The site on this protein-tyrosine-phosphatase from Bacteroidota consists mostly of loops, where small and polar residues mix with charged groups and a few hydrophobic side chains. An antibody Fv that covers it has to make up for the water it displaces from the polar groups while fitting against scattered nonpolar patches.

Target sequence: MKESKIRLLFVCTINRMRSATAHTIFEEDNRFDVKSAGTSAHANNVLNDEMLKWADTIVVMEKSHRNFIQKNYREIYNSKKIICLYIKDEYDYMQPELIAILKERMDDILMKGLLS

Starting Fv: VH: QVQLQQSDAELVKPGASVKISCKASGYISTTDNLHWVKQKPEQGLEWIGYINTNSGSTKYNEKFKGKATLTADKSSSTAYMQLNSLTSEDSAVYFCKMTDQDYWGQGTTLTVSS VL: DIVMTQSQKFMSTSLGNRVSVTCKASQNVGKYVAWFQQKPGQSPKTLIYSASKRASGVPDRFTGSGSGTDFTLTINNVQSEDLAEYFCQQYAWVPVTFGGGTKLEIK

This is the structural model for those sequences.
Amino acid sequence: MKESKIRLLFVCTINRMRSATAHTIFEEDNRFDVKSAGTSAHANNVLNDEMLKWADTIVVMEKSHRNFIQKNYREIYNSKKIICLYIKDEYDYMQPELIAILKERMDDILMKGLLS
Amino acid sequence: QVQLQQSDAELVKPGASVKISCKASGYISTTDNLHWVKQKPEQGLEWIGYINTNSGSTKYNEKFKGKATLTADKSSSTAYMQLNSLTSEDSAVYFCKMTDQDYWGQGTTLTVSS
Amino acid sequence: DIVMTQSQKFMSTSLGNRVSVTCKASQNVGKYVAWFQQKPGQSPKTLIYSASKRASGVPDRFTGSGSGTDFTLTINNVQSEDLAEYFCQQYAWVPVTFGGGTKLEIK
């Protein structure tokens, strides 16, 4: 018997460091289907309606990313679970300190039952 | 190394439409997007939007929705921008630029004159 | 939309001097600011991205600084080829927006 995976969308600004690292480390976890995007037009994957509708839970790195979704995607903001990890843009892709912070904060959220 | 070649200058009448092209030579990453920017001497630079030439995915500045339509032909690595219902406010130089490239296309001058 | 303000439209300096071009964002844009150089009759080219990182081939006399809302492009040891217009750009949020430009004259 297979249970459906939780669809996680990780969002930062440029989708090259924080959300890209989260994508890489959490796509290996059998509990999740993972996508990632950025709020900037310069992002690798630019955030859009289809990605937001696909997600069960939207995980942003800063409050400003949540505010952006509230302003530009009000229906999504009102209907979807959005969680902020409060991780500043101070890390490189796959930097060990970033991986550690991402794992710690996602584990905390899982223990509190906030992903589903 | 990507070079961007834009179509020639256009002189058109108000109310007409025009289609400006931007051809990329060289390799383009599937995640790299081609942006369009408008430059007027007294109003500066304005971002119009982008298109991904592989997937056809677009994003528009709300100011240009209805004015500009972005399309692409992935077999020729060419992006197009159609401008509709032209007025004198559309007279400008239009540039294309890939997100990850430092150099822009050479620009296409559009003059809308009665 | 985020307004990028370059309060100095024109600047004049002498060869070898230091000049600073300022740019202020109407809202916090983090470090997601680029600077462009546009010489007369040419297309723009990137000088700085991520507020302070030089693009490939840009001389180290060009430096960028700032984060949040206040940004500066500094040109040390100004050369004759630096005659150009300089634009800031924020790319943190859609739509991408540009400053009004600063024209540098060299006397």

All structures and mutation effects here are inferred from computational predictions, not measured. Binder residues carry H: (heavy chain) or L: (light chain), target residues have no prefix, and numbering runs sequentially along each chain.

## Step 1: L:Val94 and L:Pro95

L:Val94→Asn and L:Pro95→Thr alter CDR-L3, where the valine rests on target Ala41 and the proline has no steady contact. With both mutations, the binder is predicted to bind more readily, and this variant becomes the current lead.

L:Asn94 lies against Phe68, and backbone-to-backbone hydrogen bonds now join it to Thr39 and L:Trp93 to Ala41. The tryptophan loses its contact with His65. Removing proline may free the loop to pair with the target backbone, although the two mutations are not separated.

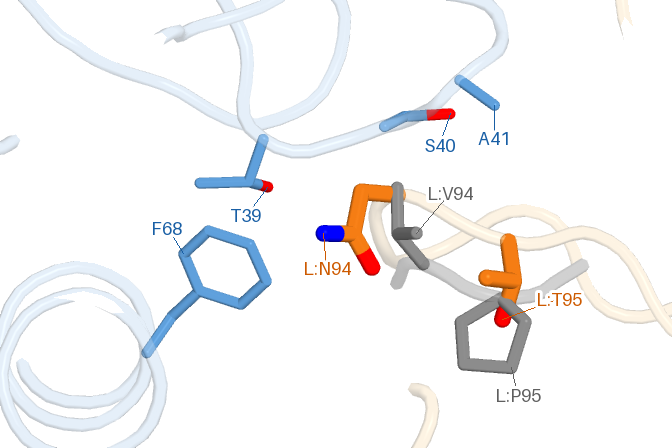
L:Val94→Asn and L:Pro95→Thr near Thr39, Ala41 and Phe68, with old side chains gray, new ones orange and target residues blue. Throughout, dashed lines are the polar contacts of just the one model drawn; the description keeps to bonds found in a majority of the models.

## Step 2: H:Thr99 and L:Tyr91

H:Thr99→Arg in CDR-H3 comes with L:Tyr91→His in CDR-L3. Both original residues touch His42, and the tyrosine also makes a backbone hydrogen bond with Ser40. The pair seems to diminish predicted affinity sharply.

The variant cannot be placed reliably. A long cation and a smaller, more polar ring may disturb the fit around His42.

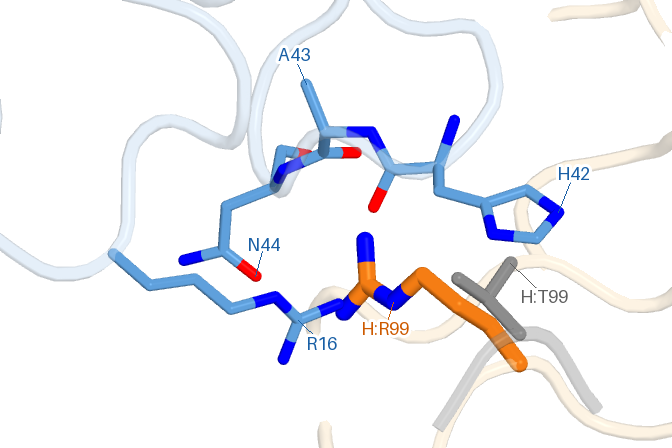
H:Thr99→Arg laid onto the lead's pose, near Arg16, His42 and Asn44.

## Step 3: H:Thr31 and L:Trp93

H:Thr31→Arg replaces a CDR-H1 residue with no steady contact, while L:Trp93→Ile removes a ring touching Thr39, Ser64 and Phe68. The computed verdict is stabilizing for binding, and both mutations carry forward.

H:Arg31 reaches Asn44. L:Ile93 keeps the Phe68 contact and the backbone bond to Ala41, suggesting that a compact hydrophobe is enough here. Either mutation could account for the gain.

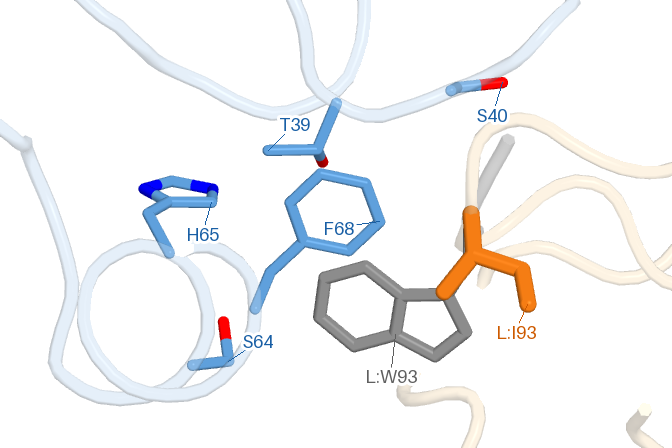
L:Trp93→Ile beside Thr39, Ser64, His65 and Phe68.

## Step 4: L:Ile93 and L:Asn94

L:Ile93→Phe and L:Asn94→Val change two residues that lean on Phe68 and pair with the backbone of Ala41 and Thr39, respectively. The variant shows a large loss of predicted affinity.

No dependable pose emerges. A rigid ring next to a β-branched valine may hinder the loop shape needed for backbone pairing.

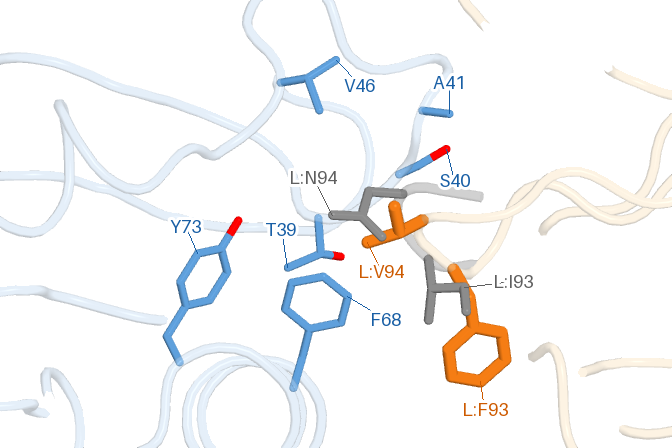
L:Ile93→Phe and L:Asn94→Val near Thr39, Ala41 and Phe68.

## Step 5: H:Tyr50

H:Tyr50→Leu replaces a CDR-H2 ring that lies on Ala41 and Val46. For modelled binding, the mutation is beneficial, and it joins the current lead.

Leucine retains the Ala41 contact, and framework residue H:Trp47 now meets Ala41 too. A smaller aliphatic side chain plausibly fits this small nonpolar patch better.

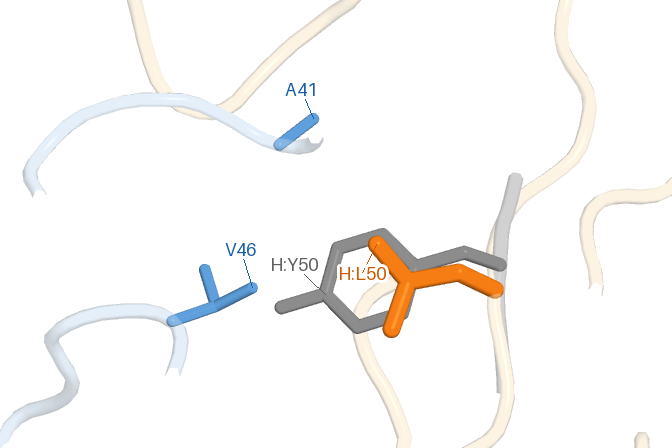
H:Tyr50→Leu beside Ala41 and Val46.

## Step 6: L:Tyr91 and L:Ile93

L:Tyr91→Thr removes the ring against Ile14 and His42, and L:Ile93→Gln replaces the hydrophobe against Phe68. The binder is now expected to bind far less readily.

Its placement is uncertain. Both mutations trade packing surface for polarity, which may explain the loss.

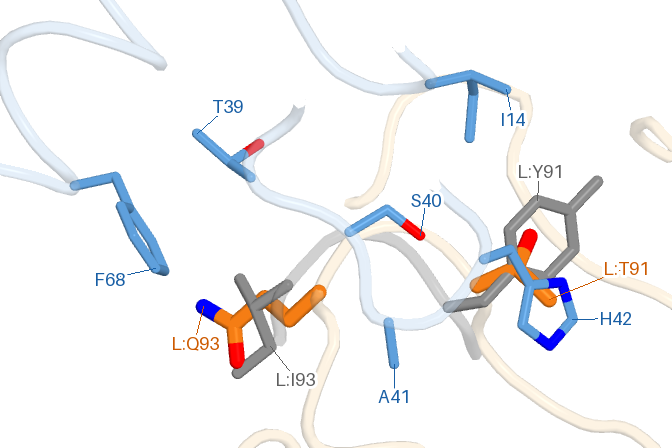
L:Tyr91→Thr and L:Ile93→Gln laid onto the lead's pose, near Ile14, His42 and Phe68.

## Step 7: H:Thr99 and L:Ile93

H:Thr99→Glu changes a neighbor of His42, and L:Ile93→Leu reshapes a side chain touching Phe68. Together they appear to reduce computed affinity greatly.

There is no trustworthy pose to read contacts from. Burying a carboxylate could be costly, but leucine's different branching may also matter.

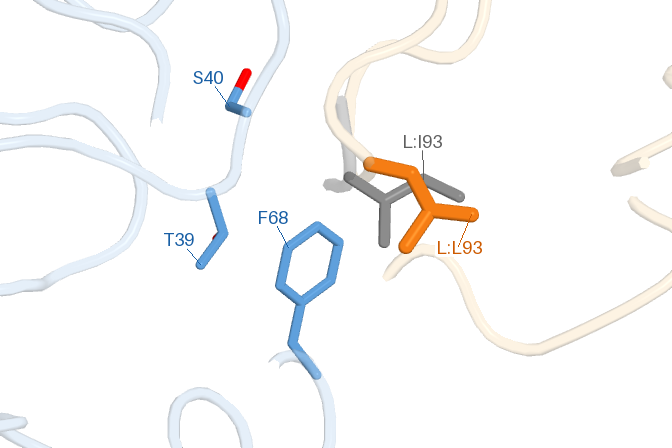
L:Ile93→Leu near Thr39, Ser40 and Phe68.

## Step 8: L:Tyr91

L:Tyr91→Met alone replaces the residue that touches Ile14 and His42 and hydrogen-bonds with Ser40. The predicted verdict is strongly destabilizing for binding.

The complex has no well-defined arrangement, and here the loss belongs to one position. Hydrophobicity alone seems insufficient, since flexible methionine probably cannot reproduce the ring's broad, rigid face.

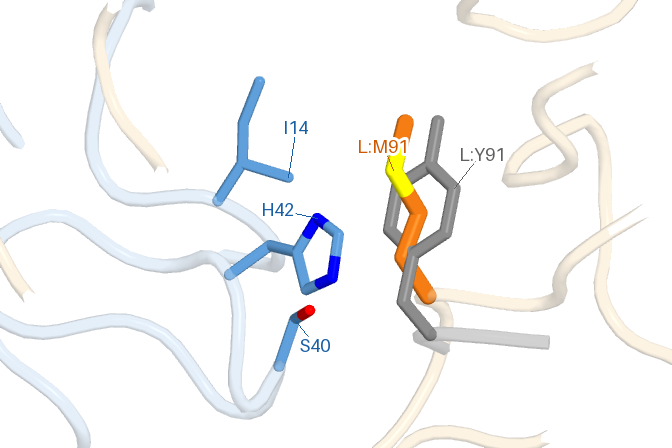
L:Tyr91→Met beside Ile14, Ser40 and His42.

## Step 9: H:Arg31 and H:Asp100

H:Arg31→Ser shortens the residue touching Asn44, and H:Asp100→Ser replaces the CDR-H3 carboxylate that forms a salt bridge with Arg16. Predicted affinity is roughly at parity, so the current lead stays.

H:Ser31 still meets Asn44, but the salt bridge and the H:Trp47 contact with Ala41 disappear. The bridge may barely repay its desolvation cost, unless the two mutations offset each other.

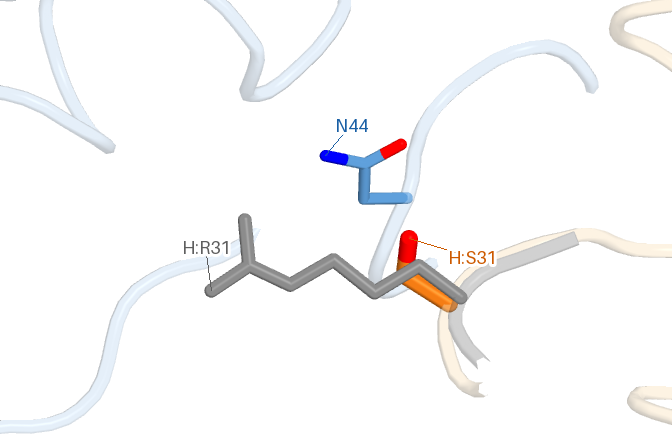
H:Arg31→Ser beside Asn44.

## Step 10: L:Asn94

L:Asn94→Asp adds a charge to the residue that touches Phe68 and pairs with the Thr39 backbone. The mutation is predicted to benefit binding and is carried forward.

Aspartate keeps both interactions, while H:Trp47 loses touch with Ala41. No new salt bridge appears, and these contacts do not explain the gain.

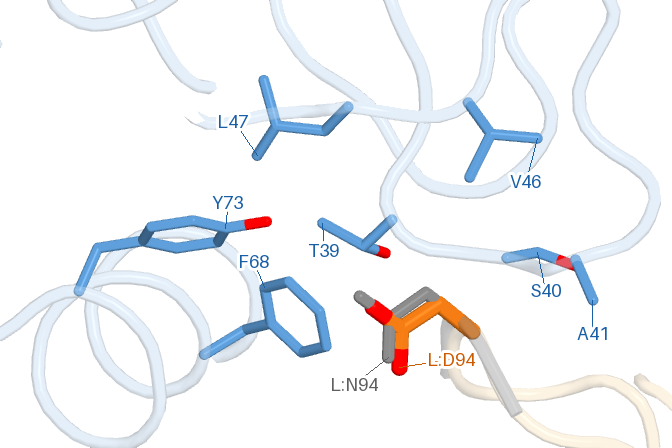
L:Asn94→Asp near Thr39, Ala41, Phe68 and Tyr73.

## Step 11: H:Asp32

H:Asp32→Asn neutralizes a CDR-H1 residue without a steady target partner. The binder is expected to bind about as before, and the mutation is not kept.

Asparagine also finds no partner, so this charge probably matters little to the interface.

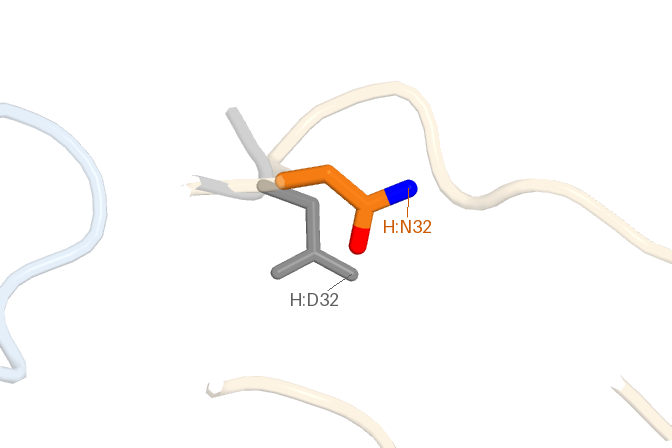
H:Asp32→Asn, with no target residue close enough to draw.

## Step 12: H:Thr99 and L:Val96

H:Thr99→Asp replaces the threonine against His42, while L:Val96→Gln enlarges a CDR-L3 residue that only grazes Ala41 and His42. The pair seems to weaken modelled affinity severely.

No reliable pose results. All the charged replacements for H:Thr99 accompany large losses, hinting that a small neutral residue fits best, but each comes with another mutation.

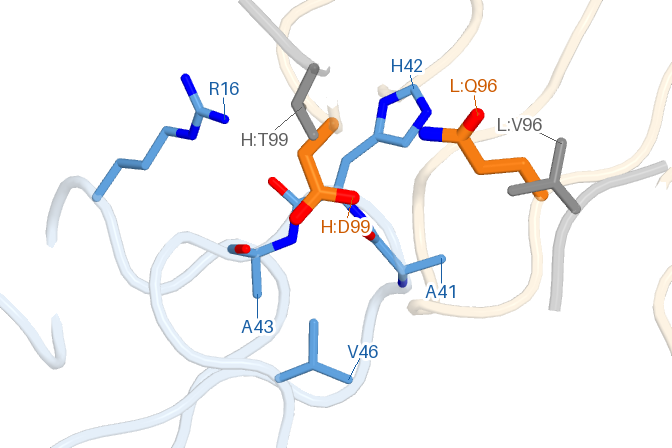
H:Thr99→Asp and L:Val96→Gln laid onto the lead's pose, near Arg16, Ala41 and His42.

## Step 13: H:Leu50 and L:Lys31

H:Leu50→Phe is paired with L:Lys31→Asn in CDR-L1. In the current lead, the leucine touches Ala41 and Val46, and the lysine lies against Asp89, forming a salt bridge and a hydrogen bond to its backbone. The computed verdict is destabilizing for binding.

Phenylalanine keeps both contacts, whereas asparagine loses hold of Asp89. The missing charge pair is a plausible cause, though a ring at H:50 may also cost something, as step 5 suggests.

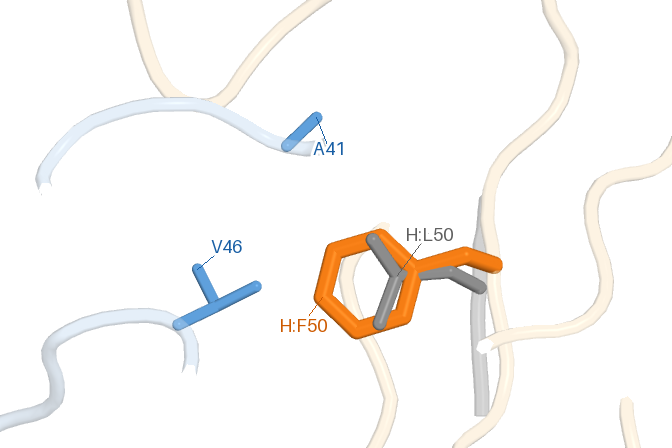
H:Leu50→Phe beside Ala41 and Val46.

## Step 14: H:Ile28

H:Ile28→Thr adds polarity at a CDR-H1 position with no lasting target contact. Predicted affinity stays about level, and the current lead is unchanged.

Threonine likewise stays off the target. Elsewhere, L:Lys31 loses its hydrogen bond to the Asp89 backbone, apparently at little cost.

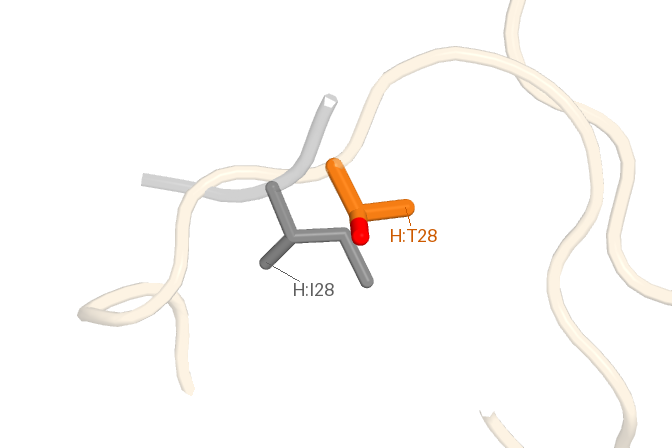
H:Ile28→Thr, with no target residue within drawing range.

## Step 15: H:Ile28 and H:Asp32

H:Ile28→Thr and H:Asp32→Asn now come together, at positions that both lack steady contacts. For predicted binding, the combination is essentially inconsequential, and it is not adopted.

Neither new residue engages the target, consistent with the single mutations.

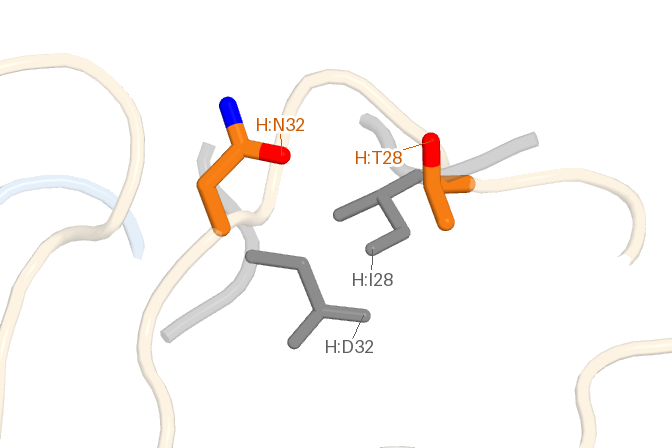
H:Ile28→Thr and H:Asp32→Asn, with no target residue near enough to show.

## Step 16: L:Tyr32

L:Tyr32→Asn shortens a CDR-L1 residue that covers Thr13 and Ile14 and hydrogen-bonds to Thr13 and Asp89. The binder is now predicted to bind less readily.

Asparagine only brushes Thr13 and Ile14, and neighboring L:Lys31 loses its salt bridge and hydrogen bond with Asp89. Tyrosine probably supplies both packing and reach, and may help position the lysine.

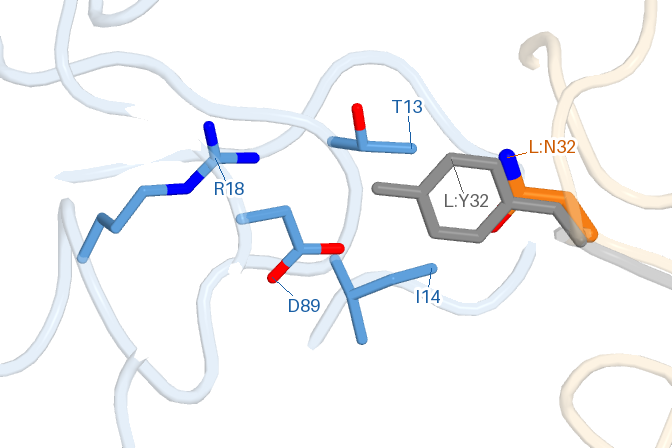
L:Tyr32→Asn near Thr13, Ile14, Arg18 and Asp89.

## Step 17: H:Arg31 and L:Asp94

H:Arg31→Ser trims the side chain on Asn44, and L:Asp94→Ala trims the one on Phe68. The variant shows a large drop in predicted affinity.

Serine scarcely reaches Asn44, and H:Trp47 regains Ala41. Alanine keeps the backbone bond to Thr39 but loses Phe68. Because H:Ser31 is tolerated in step 9, the alanine is the likelier cause, although it is not tested alone.

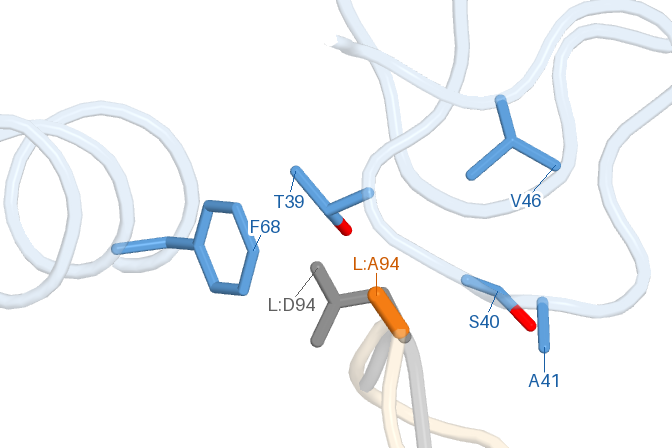
L:Asp94→Ala near Thr39, Ala41 and Phe68.

## The resulting design

The best design is the lead from step 10, which differs from the start by H:Thr31→Arg, H:Tyr50→Leu, L:Trp93→Ile, L:Val94→Asp and L:Pro95→Thr. Its predicted binding is far better than that of the starting Fv, and its interface is modelled with moderate confidence.

Final Fv: VH: QVQLQQSDAELVKPGASVKISCKASGYISTRDNLHWVKQKPEQGLEWIGLINTNSGSTKYNEKFKGKATLTADKSSSTAYMQLNSLTSEDSAVYFCKMTDQDYWGQGTTLTVSS VL: DIVMTQSQKFMSTSLGNRVSVTCKASQNVGKYVAWFQQKPGQSPKTLIYSASKRASGVPDRFTGSGSGTDFTLTINNVQSEDLAEYFCQQYAIDTVTFGGGTKLEIK

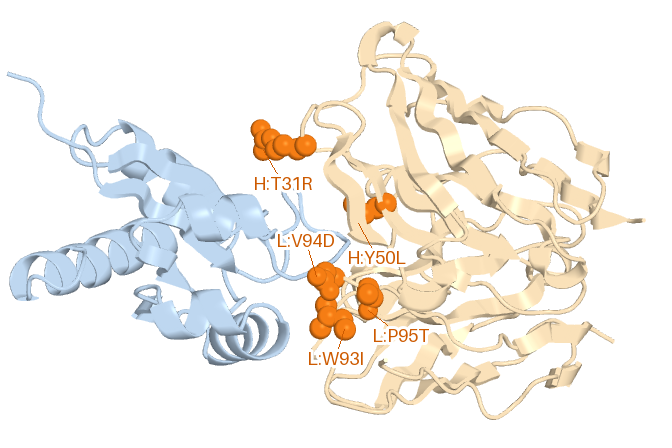
The whole final complex, with the target pale blue, the binder pale orange and side chains that differ from the start as orange spheres.

## What this target wants

The predictions favor a CDR-L3 that pairs with the backbone of Thr39 and Ala41 while its side chains meet Phe68. The best combination tried is L:Ile93, L:Asp94 and L:Thr95, with aspartate preferred over asparagine. They also favor two tyrosines: L:Tyr91 against Ile14 and His42, and L:Tyr32 spanning Thr13, Ile14 and Asp89, probably helped by the positive charge of L:Lys31.

On the heavy chain, they favor aliphatic H:Leu50 over tyrosine on the Ala41 and Val46 patch and, less certainly, small neutral H:Thr99 beside His42. H:Ile28 and H:Asp32 tolerate the mutations tried, as do H:Arg31 and H:Asp100 when both become serine.

The clearest thing to avoid is replacing either of those light-chain tyrosines with a nonaromatic side chain. Paired mutations also argue against a charge at H:99 and against valine or alanine at L:94.